Substitutions in a minibinder against a LigA domain protein

The site posed a problem of mixed chemistry. A binder had to cover a helical surface rich in leucine, methionine and valine while accommodating charged side chains at its edges and exposed backbone groups at the end of the chain. The target was an extradiol ring-cleavage dioxygenase LigAB LigA subunit domain-containing protein from Bacillaceae, and the starting design was a helical minibinder of 86 residues.

Target sequence: MRFKYNLQRDWNLTIERGRKDLSAYEINKLFHAISVNEEVKQRYIENRETVMNEYHLNKQEQRMVVENDFAALTEYGVNGLILMRIKDVHQVPVPDMLKSLKSREL

Starting binder: SDKEQVVKFFAKRGIDNFKKGKLVNALKNIVNAWLVDPEPFKDHQEEIQKVGKRALSKKHEKDVREFFEKYLSGKDLEFLFSIFFN

Backbone model:
């Protein structure tokens, strides 16, 4: 299967990672698991540090999550779907989420 | 709804970045809005295509593709590229 585009001969191109040096993969996996597995969700609510360690979040990742730093999470590469899942499980009101997102020019 | 408010925020920031010529940032914001809720974007396809075409014409296509592949499955990636490149 092929995508069509005007400017490239090869749609499987690799994108340079110059502005991003870390992967949000572990955060994505954790909050996906929380959204589809009630046991993981309850364990996270009871003792989030233990669950975050089990999902291999490093200290920087855990800090951004615990502090609801949506701007830092976005700059780190966490996508909008996962940002919404973090917002929901942490019960963050939209105005607070947007205030965080506005704190950086992204 | 919460989804609607967050979609509007990201889409507006995407458009603002586009107007400033920050095409990679514009695309990142539009993709985030789309991932929060894809339904509104069928009404904005023309504007999304403008952003995509400018981003690619400025040799950012590799960055754009890597960004999408990092966060999207194959079917979502196909859909998003069809919006940008049709």

All structures were computed, and every effect on binding was a judgment drawn from a structure prediction model's rating of the interface, with nothing measured.

In the starting model, the binder's first helix lay along the target from M84 to the terminal L106, and its second helix met target N79, G80, M84 and L106. Each step applied substitutions to the incumbent, the best design up to that point.

Step 1. F9Y added a hydroxyl to a ring in binder helix 1 that rested against target L98, L101 and K102. The variant came out behind in the prediction, and the starting design stayed. Y9 kept those neighbours, reached target E105, and hydrogen-bonded to E105 and the backbone of L101, but the binder sat in a different pose. Satisfying the hydroxyl may have drawn the binder away from a better overall fit.

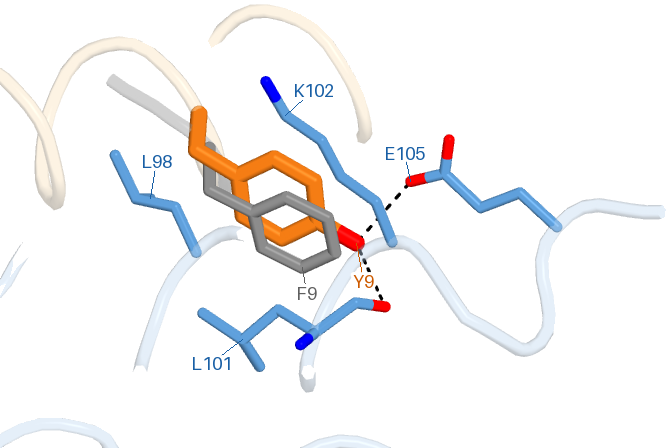
F9Y near target L98, L101, K102 and E105, with the old binder laid onto the new pose, the old side chain gray, the new one orange and target residues blue. In every panel, a dashed line is a polar contact in that particular model; the text counts only contacts that most of the models share.

Step 2. D2W and N32Y put large aromatic groups in helices 1 and 2. Binder D2 had touched target V94 and formed a salt bridge with K87, close to the like charge of D88, while binder N32 had sat against target G80 and hydrogen-bonded to its backbone. The pair was predicted to be severely damaging and was dropped. The model could not place the variant reliably, so no new contacts could be read. A lost salt bridge and crowding over the glycine were both plausible causes, but neither substitution was tried alone.

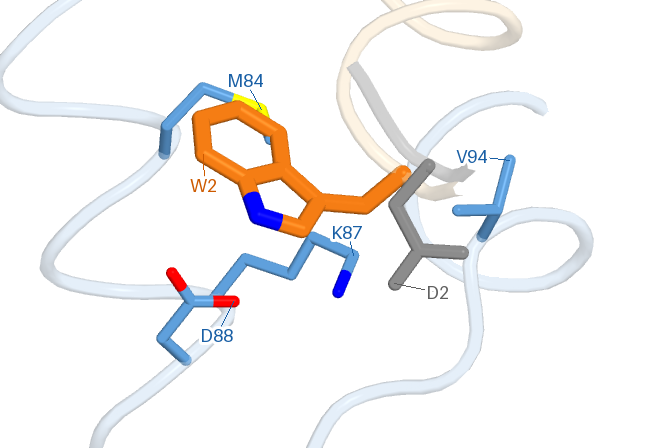
D2W, with the variant laid onto the earlier design's pose beside target M84, K87, D88 and V94.

Step 3. K28R in helix 2 and E66D in helix 4 preserved the charges of two binder residues that had no lasting contact with the target. Predicted binding was essentially unchanged, and neither was kept. In a shifted pose, R28 grazed target T74 and L106, while D66 stayed clear. The arginine's contact was probably too slight to matter.

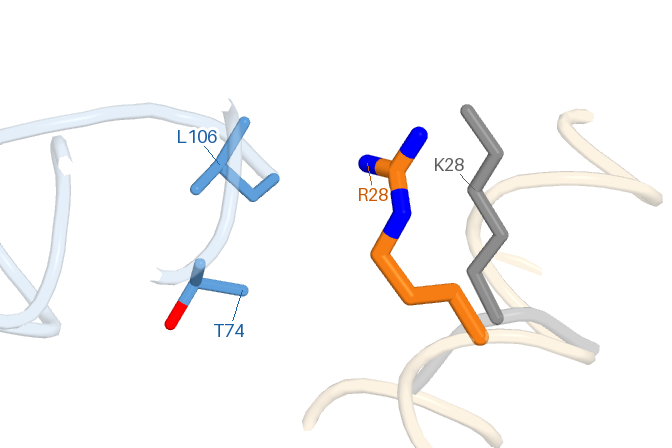
K28R near target T74 and L106, with the old binder overlaid on the new pose.

Step 4. E66M and K70D removed one charge and reversed another on binder helix 4, where neither original residue engaged the target. They were predicted to be tolerated, without enough difference to replace the incumbent. The pose shifted, D70 settled against target L22, and binder K20 gained a salt bridge with target E105, while M66 found no partner. Exposed charge pairs compete with water, which might explain why the new bridge brought no evident gain.

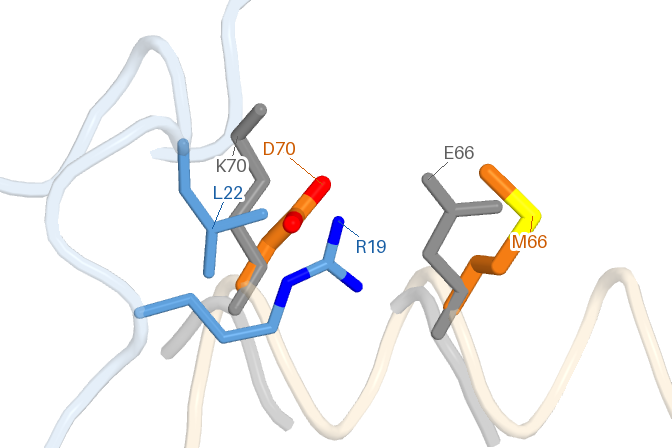
K70D and E66M with target R19 and L22, the old binder superposed on the new pose.

Step 5. K62E reversed a charge in binder helix 4, and L77R introduced one in helix 5. Neither K62 nor L77 had touched the target consistently. The variant came out about level in the prediction and was set aside. Although the binder shifted, both new side chains also lacked stable contacts, which probably accounted for the indifference to charge.

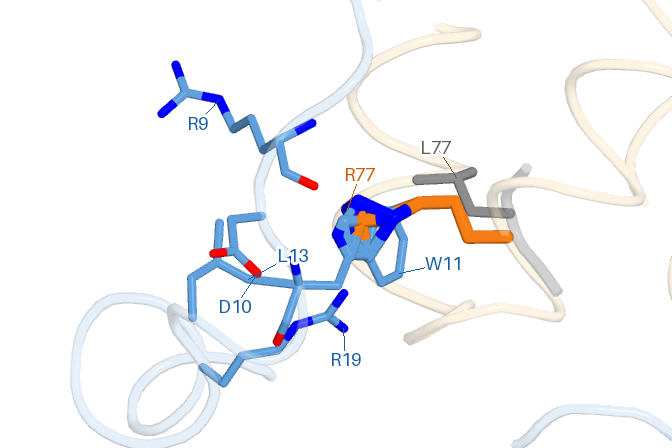
L77R with target R9, D10, W11, L13 and R19, the old binder laid onto the new pose.

Step 6. K62M replaced the same lysine with a neutral side chain, and E78D shortened an acid in binder helix 5. Both positions lay outside the interface. The pair was expected neither to help nor to hurt, so the incumbent stood. The accompanying shift in pose brought neither M62 nor D78 into regular contact with the target.

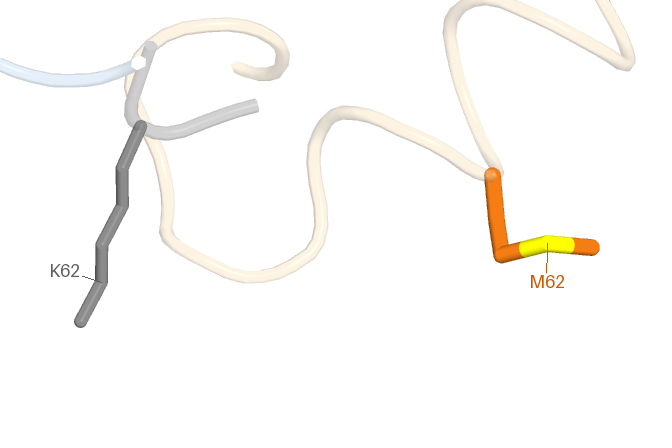
K62M, with the old binder overlaid on the new pose and no target residue near enough to draw.

Step 7. E66D was applied alone, trimming a methylene from a binder glutamate that had no target partner. The prediction was much the same as for the incumbent, and the substitution was not retained. D66 remained unengaged in a shifted pose. Together with steps 3 and 4, this suggested that position 66 mattered little in the starting design.

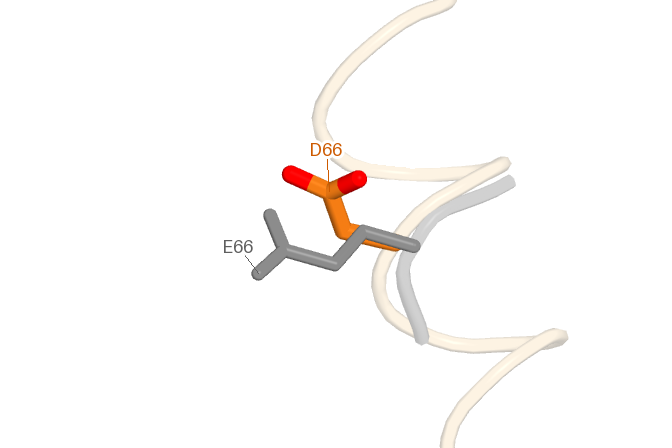
E66D, with the old binder superposed on the new pose and no target residue within drawing range.

Step 8. K62R exchanged one positive side chain for another at a binder position away from the target. It was predicted to be neutral, and the starting design remained the incumbent. The pose moved, but R62 made no persistent contact. Acidic, neutral and basic replacements had now all been tolerated there, as might be expected of a residue facing solvent.

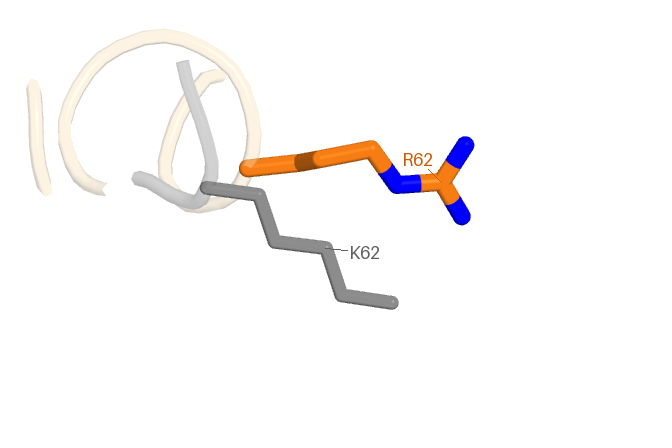
K62R, with the old binder laid onto the new pose and no target residue close enough to appear.

Step 9. F67Y and F85M altered phenylalanines in binder helices 4 and 5, neither of which had a regular target contact. Predicted binding hardly changed, and both were left behind. Y67 and M85 stayed off the target, although the pose shifted and binder L35 came to rest on target W11. That added nonpolar contact brought no apparent net benefit.

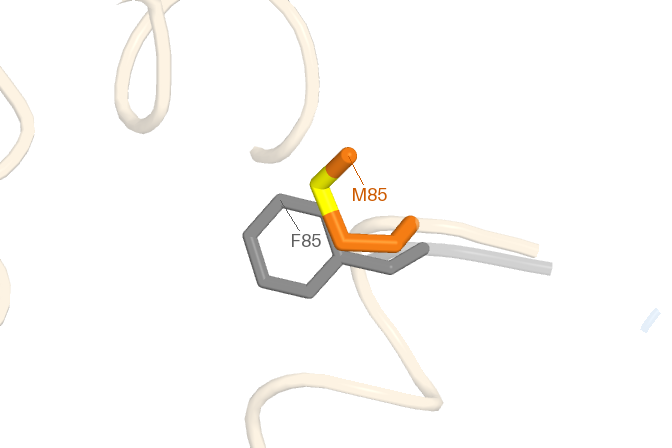
F85M, with the old binder overlaid on the new pose and no target residue near enough to show.

Step 10. F81W enlarged an aromatic residue in binder helix 5 that had no sustained contact with the target. It was predicted to improve binding, and the variant became the incumbent. The pose shifted, but W81 did not engage the target either, so its contacts did not explain the gain. The larger ring might have changed how the binder's own helices packed and presented the binding face.

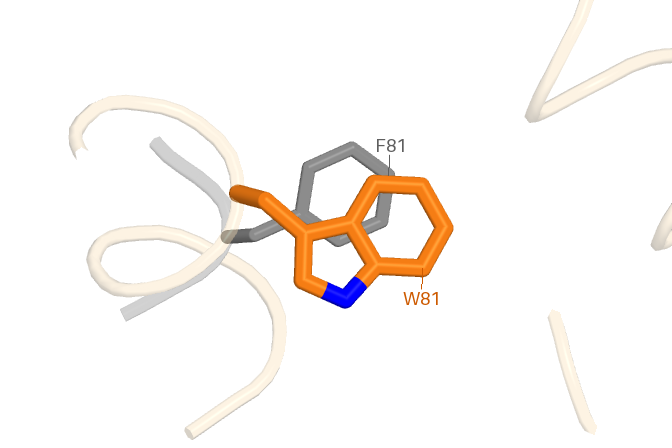
F81W, with the old binder superposed on the new pose and no target residue close enough to draw.

Step 11. F9Y and Y71R were made on the design carrying W81. Binder F9 lay against target L98, L101 and K102, and Y71, in binder helix 4, leaned on target N79. The variant came out far behind in the prediction and was discarded. Y9 again hydrogen-bonded to target E105 and the L101 backbone, while R71 only brushed target I15, G18, L22 and G77. In the shifted pose, binder R13 moved onto E105, losing its packing on L106 and its hydrogen bonds to the L101 and L106 backbone. The tyrosine may have displaced the arginine, though Y71R could have shared the blame.

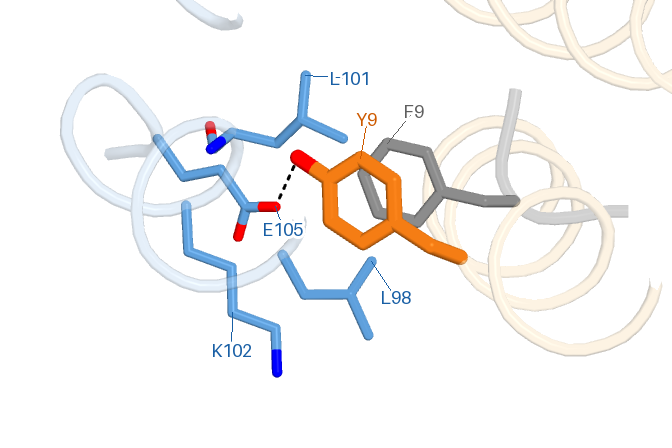
F9Y beside target L98, L101, K102 and E105.

Step 12. K3P and G74P placed prolines in binder helices 1 and 5. K3 had only skimmed target M84, and G74 had no stable target contact. The pair was predicted to be advantageous and joined W81 in the new incumbent. P3 still only grazed M84, and P74 stayed apart from the target. As the pose shifted, binder V6 gained packing against target V94, while binder N17 lost its hydrogen bond to the L106 backbone and binder Y71 left target N79. Proline restricts the backbone and often suits the first turn of a helix, so stiffening was a possible explanation, but the gain could not be assigned to either substitution.

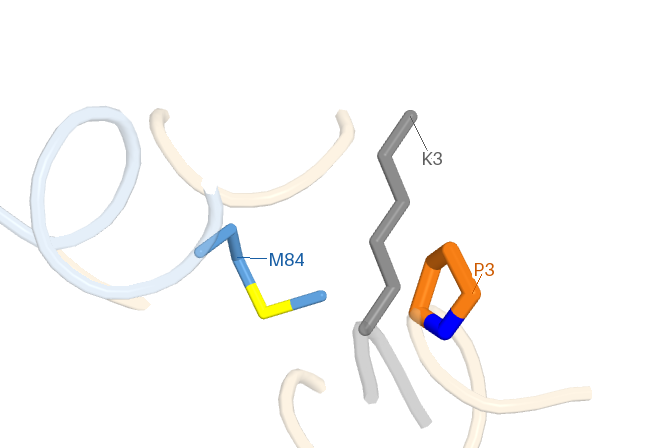
K3P near target M84, with the old binder laid onto the new pose.

Step 13. F9Y was combined with N25K in helix 2. Binder F9 still sat on target L98, L101 and K102, whereas binder N25 now touched target L106 only lightly. The combination was expected to hurt binding badly and was not carried forward. Y9 kept the ring's packing and bonded to the L101 backbone, and K25 made glancing contact with target E105 and L106. Binder R13 lost its bond to L101 and its packing on L106, and binder D2 no longer packed against target K87. The shifted pose restored the bond from binder N17 to L106 and brought binder W34 and Y71 onto target F3 and G77, respectively, but these gains apparently could not offset the disturbance along helix 1.

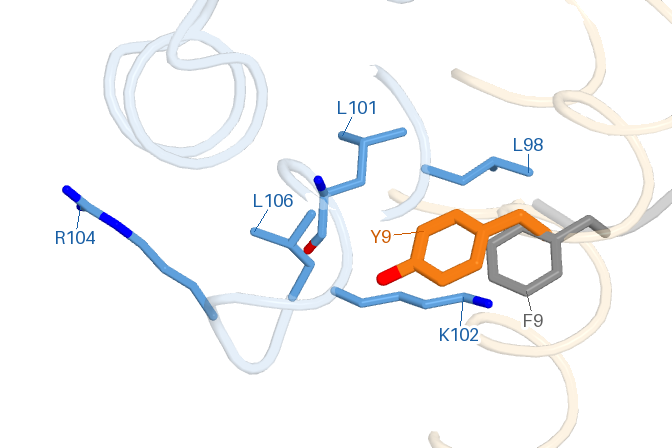
F9Y with target L98, L101, K102, R104 and L106, the old binder overlaid on the new pose.

Step 14. F9Y and R13Y changed residues one turn apart on binder helix 1. F9 had covered target L98, L101 and K102, while R13 had lain against target L106 and hydrogen-bonded to the backbone of L101 and L106. The pair was predicted to impair binding greatly, and the incumbent was retained. No dependable pose emerged. Tyrosine could hardly have reproduced the bonding of a guanidinium group, but that likely cost could not be separated from the cost of F9Y.

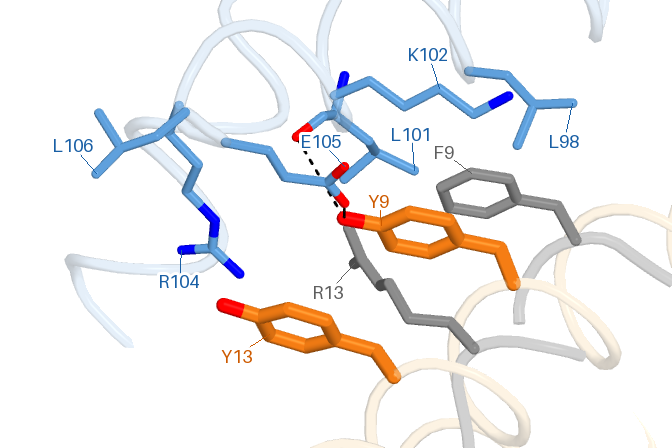
F9Y and R13Y with target L98, L101, K102, R104, E105 and L106.

Step 15. R13V, made alone, put a short branched side chain in place of the binder arginine that bridged the target backbone at L101 and L106. The prediction put this variant far behind, so R13 stayed. V13 still packed against L106, but the hydrogen bonds were gone and the binder adopted a different pose. Nonpolar contact seemed insufficient here, and the arginine's reach and hydrogen-bond donors probably held the target's tail in place. Valine's weaker preference for helices may have added to the loss.

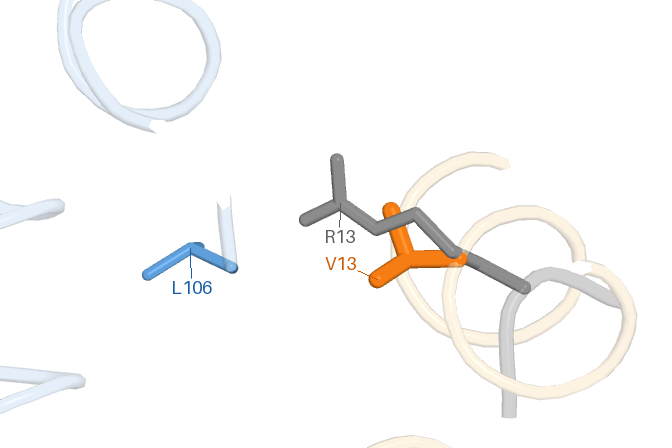
R13V beside target L106, with the old binder superposed on the new pose.

Step 16. F9Y was paired with E66D, changing the binder ring that lay on target L98, L101 and K102 and a glutamate outside the interface. The variant was predicted to be strongly damaging and was rejected. D66 remained free, while Y9 kept the ring's contacts and bonded to target E105 and the L101 backbone. With the shift in pose, binder R13 lost its own bond to L101, and binder D2 lost its packing and salt bridge with target K87. Because E66D had been neutral alone, albeit in the starting design, F9Y was the likelier cause. As in steps 11 and 13, the hydroxyl appeared to compete with R13 for the same part of the target backbone.

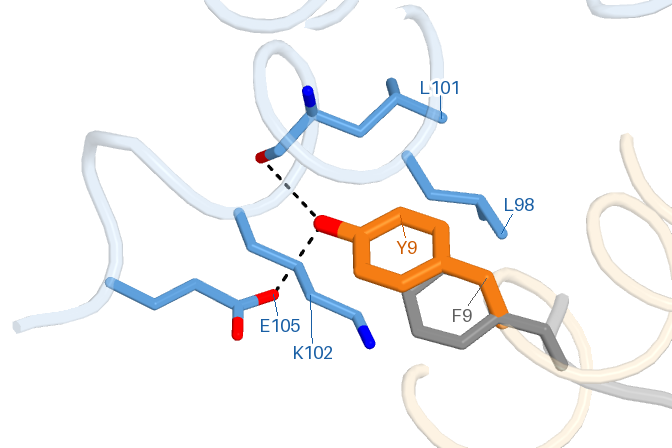
F9Y with target L98, L101, K102 and E105, the old binder laid onto the new pose.

Step 17. P3A removed the proline from binder helix 1, and N25F put an aromatic ring in helix 2. P3 had been in marginal contact with target M84, as had N25 with target L106. Predicted binding fell sharply, and the incumbent held. A3 still only brushed M84, whereas F25 packed against L106. The pose shifted, bringing binder Y71 onto target G77 and N79 but separating binder V6 from target V94 and binder F10 from target L83. The new ring may have levered helix 1 out of position, or losing the proline may have loosened it; this step could not distinguish the two.

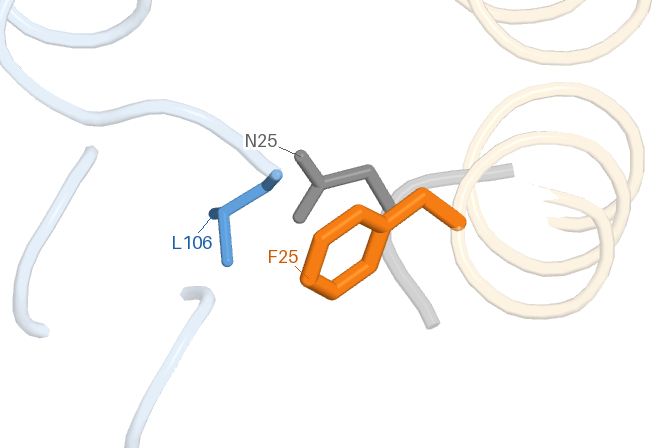
N25F near target L106, with the old binder overlaid on the new pose.

The best design overall was the incumbent from step 12, carrying K3P, G74P and F81W. It came out far ahead of the starting design in the prediction, and its interface was modelled with confidence.

Final binder: SDPEQVVKFFAKRGIDNFKKGKLVNALKNIVNAWLVDPEPFKDHQEEIQKVGKRALSKKHEKDVREFFEKYLSPKDLEFLWSIFFN

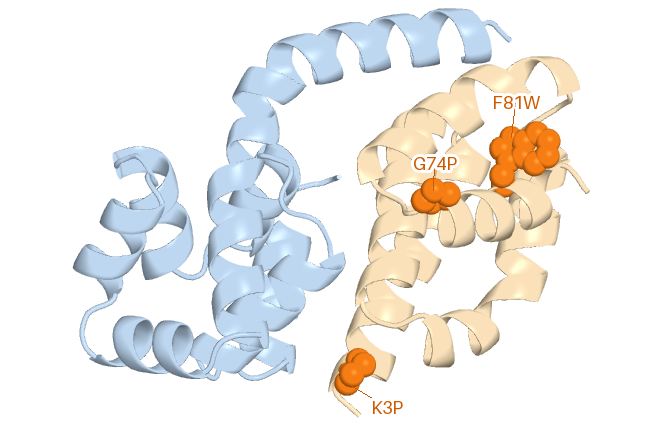
The whole final complex, with the target pale blue, the binder pale orange and the side chains that differ from the start shown as orange spheres.

For this target, the predictions favored keeping the binding face of helices 1 and 2 intact. Its nonpolar side chains covered the centre of the site, with binder V6 on target M84, V94 and M97, binder F9 on L98, L101 and K102, and binder F10 on L83 and L101. Binder L35 rested on target N79, and binder V36 on G80 and M84. Polar residues secured the edges: binder D2 paired with target K87, binder Q5 lay on V94, and binder N29 and N32 bonded to the target backbone at L106 and G80, respectively. The clearest preferences, each supported by a single substitution, were for phenylalanine over tyrosine at binder position 9 and for arginine over valine at 13, where a long hydrogen-bond donor reached the backbone of target L101 and L106. The other assignments rested on modelled contacts or paired substitutions.

The predictions disfavored a hydroxyl at binder position 9 and removal of R13, as well as the variants with bulky aromatics at 2 and 32 or with F25 and A3 together. Changes of charge away from the interface made little difference, and new contacts did not compensate for disturbing established ones. What the predictions rewarded lay at or beyond the edge of the interface: tryptophan at binder position 81, and prolines at 3 and 74 taken together.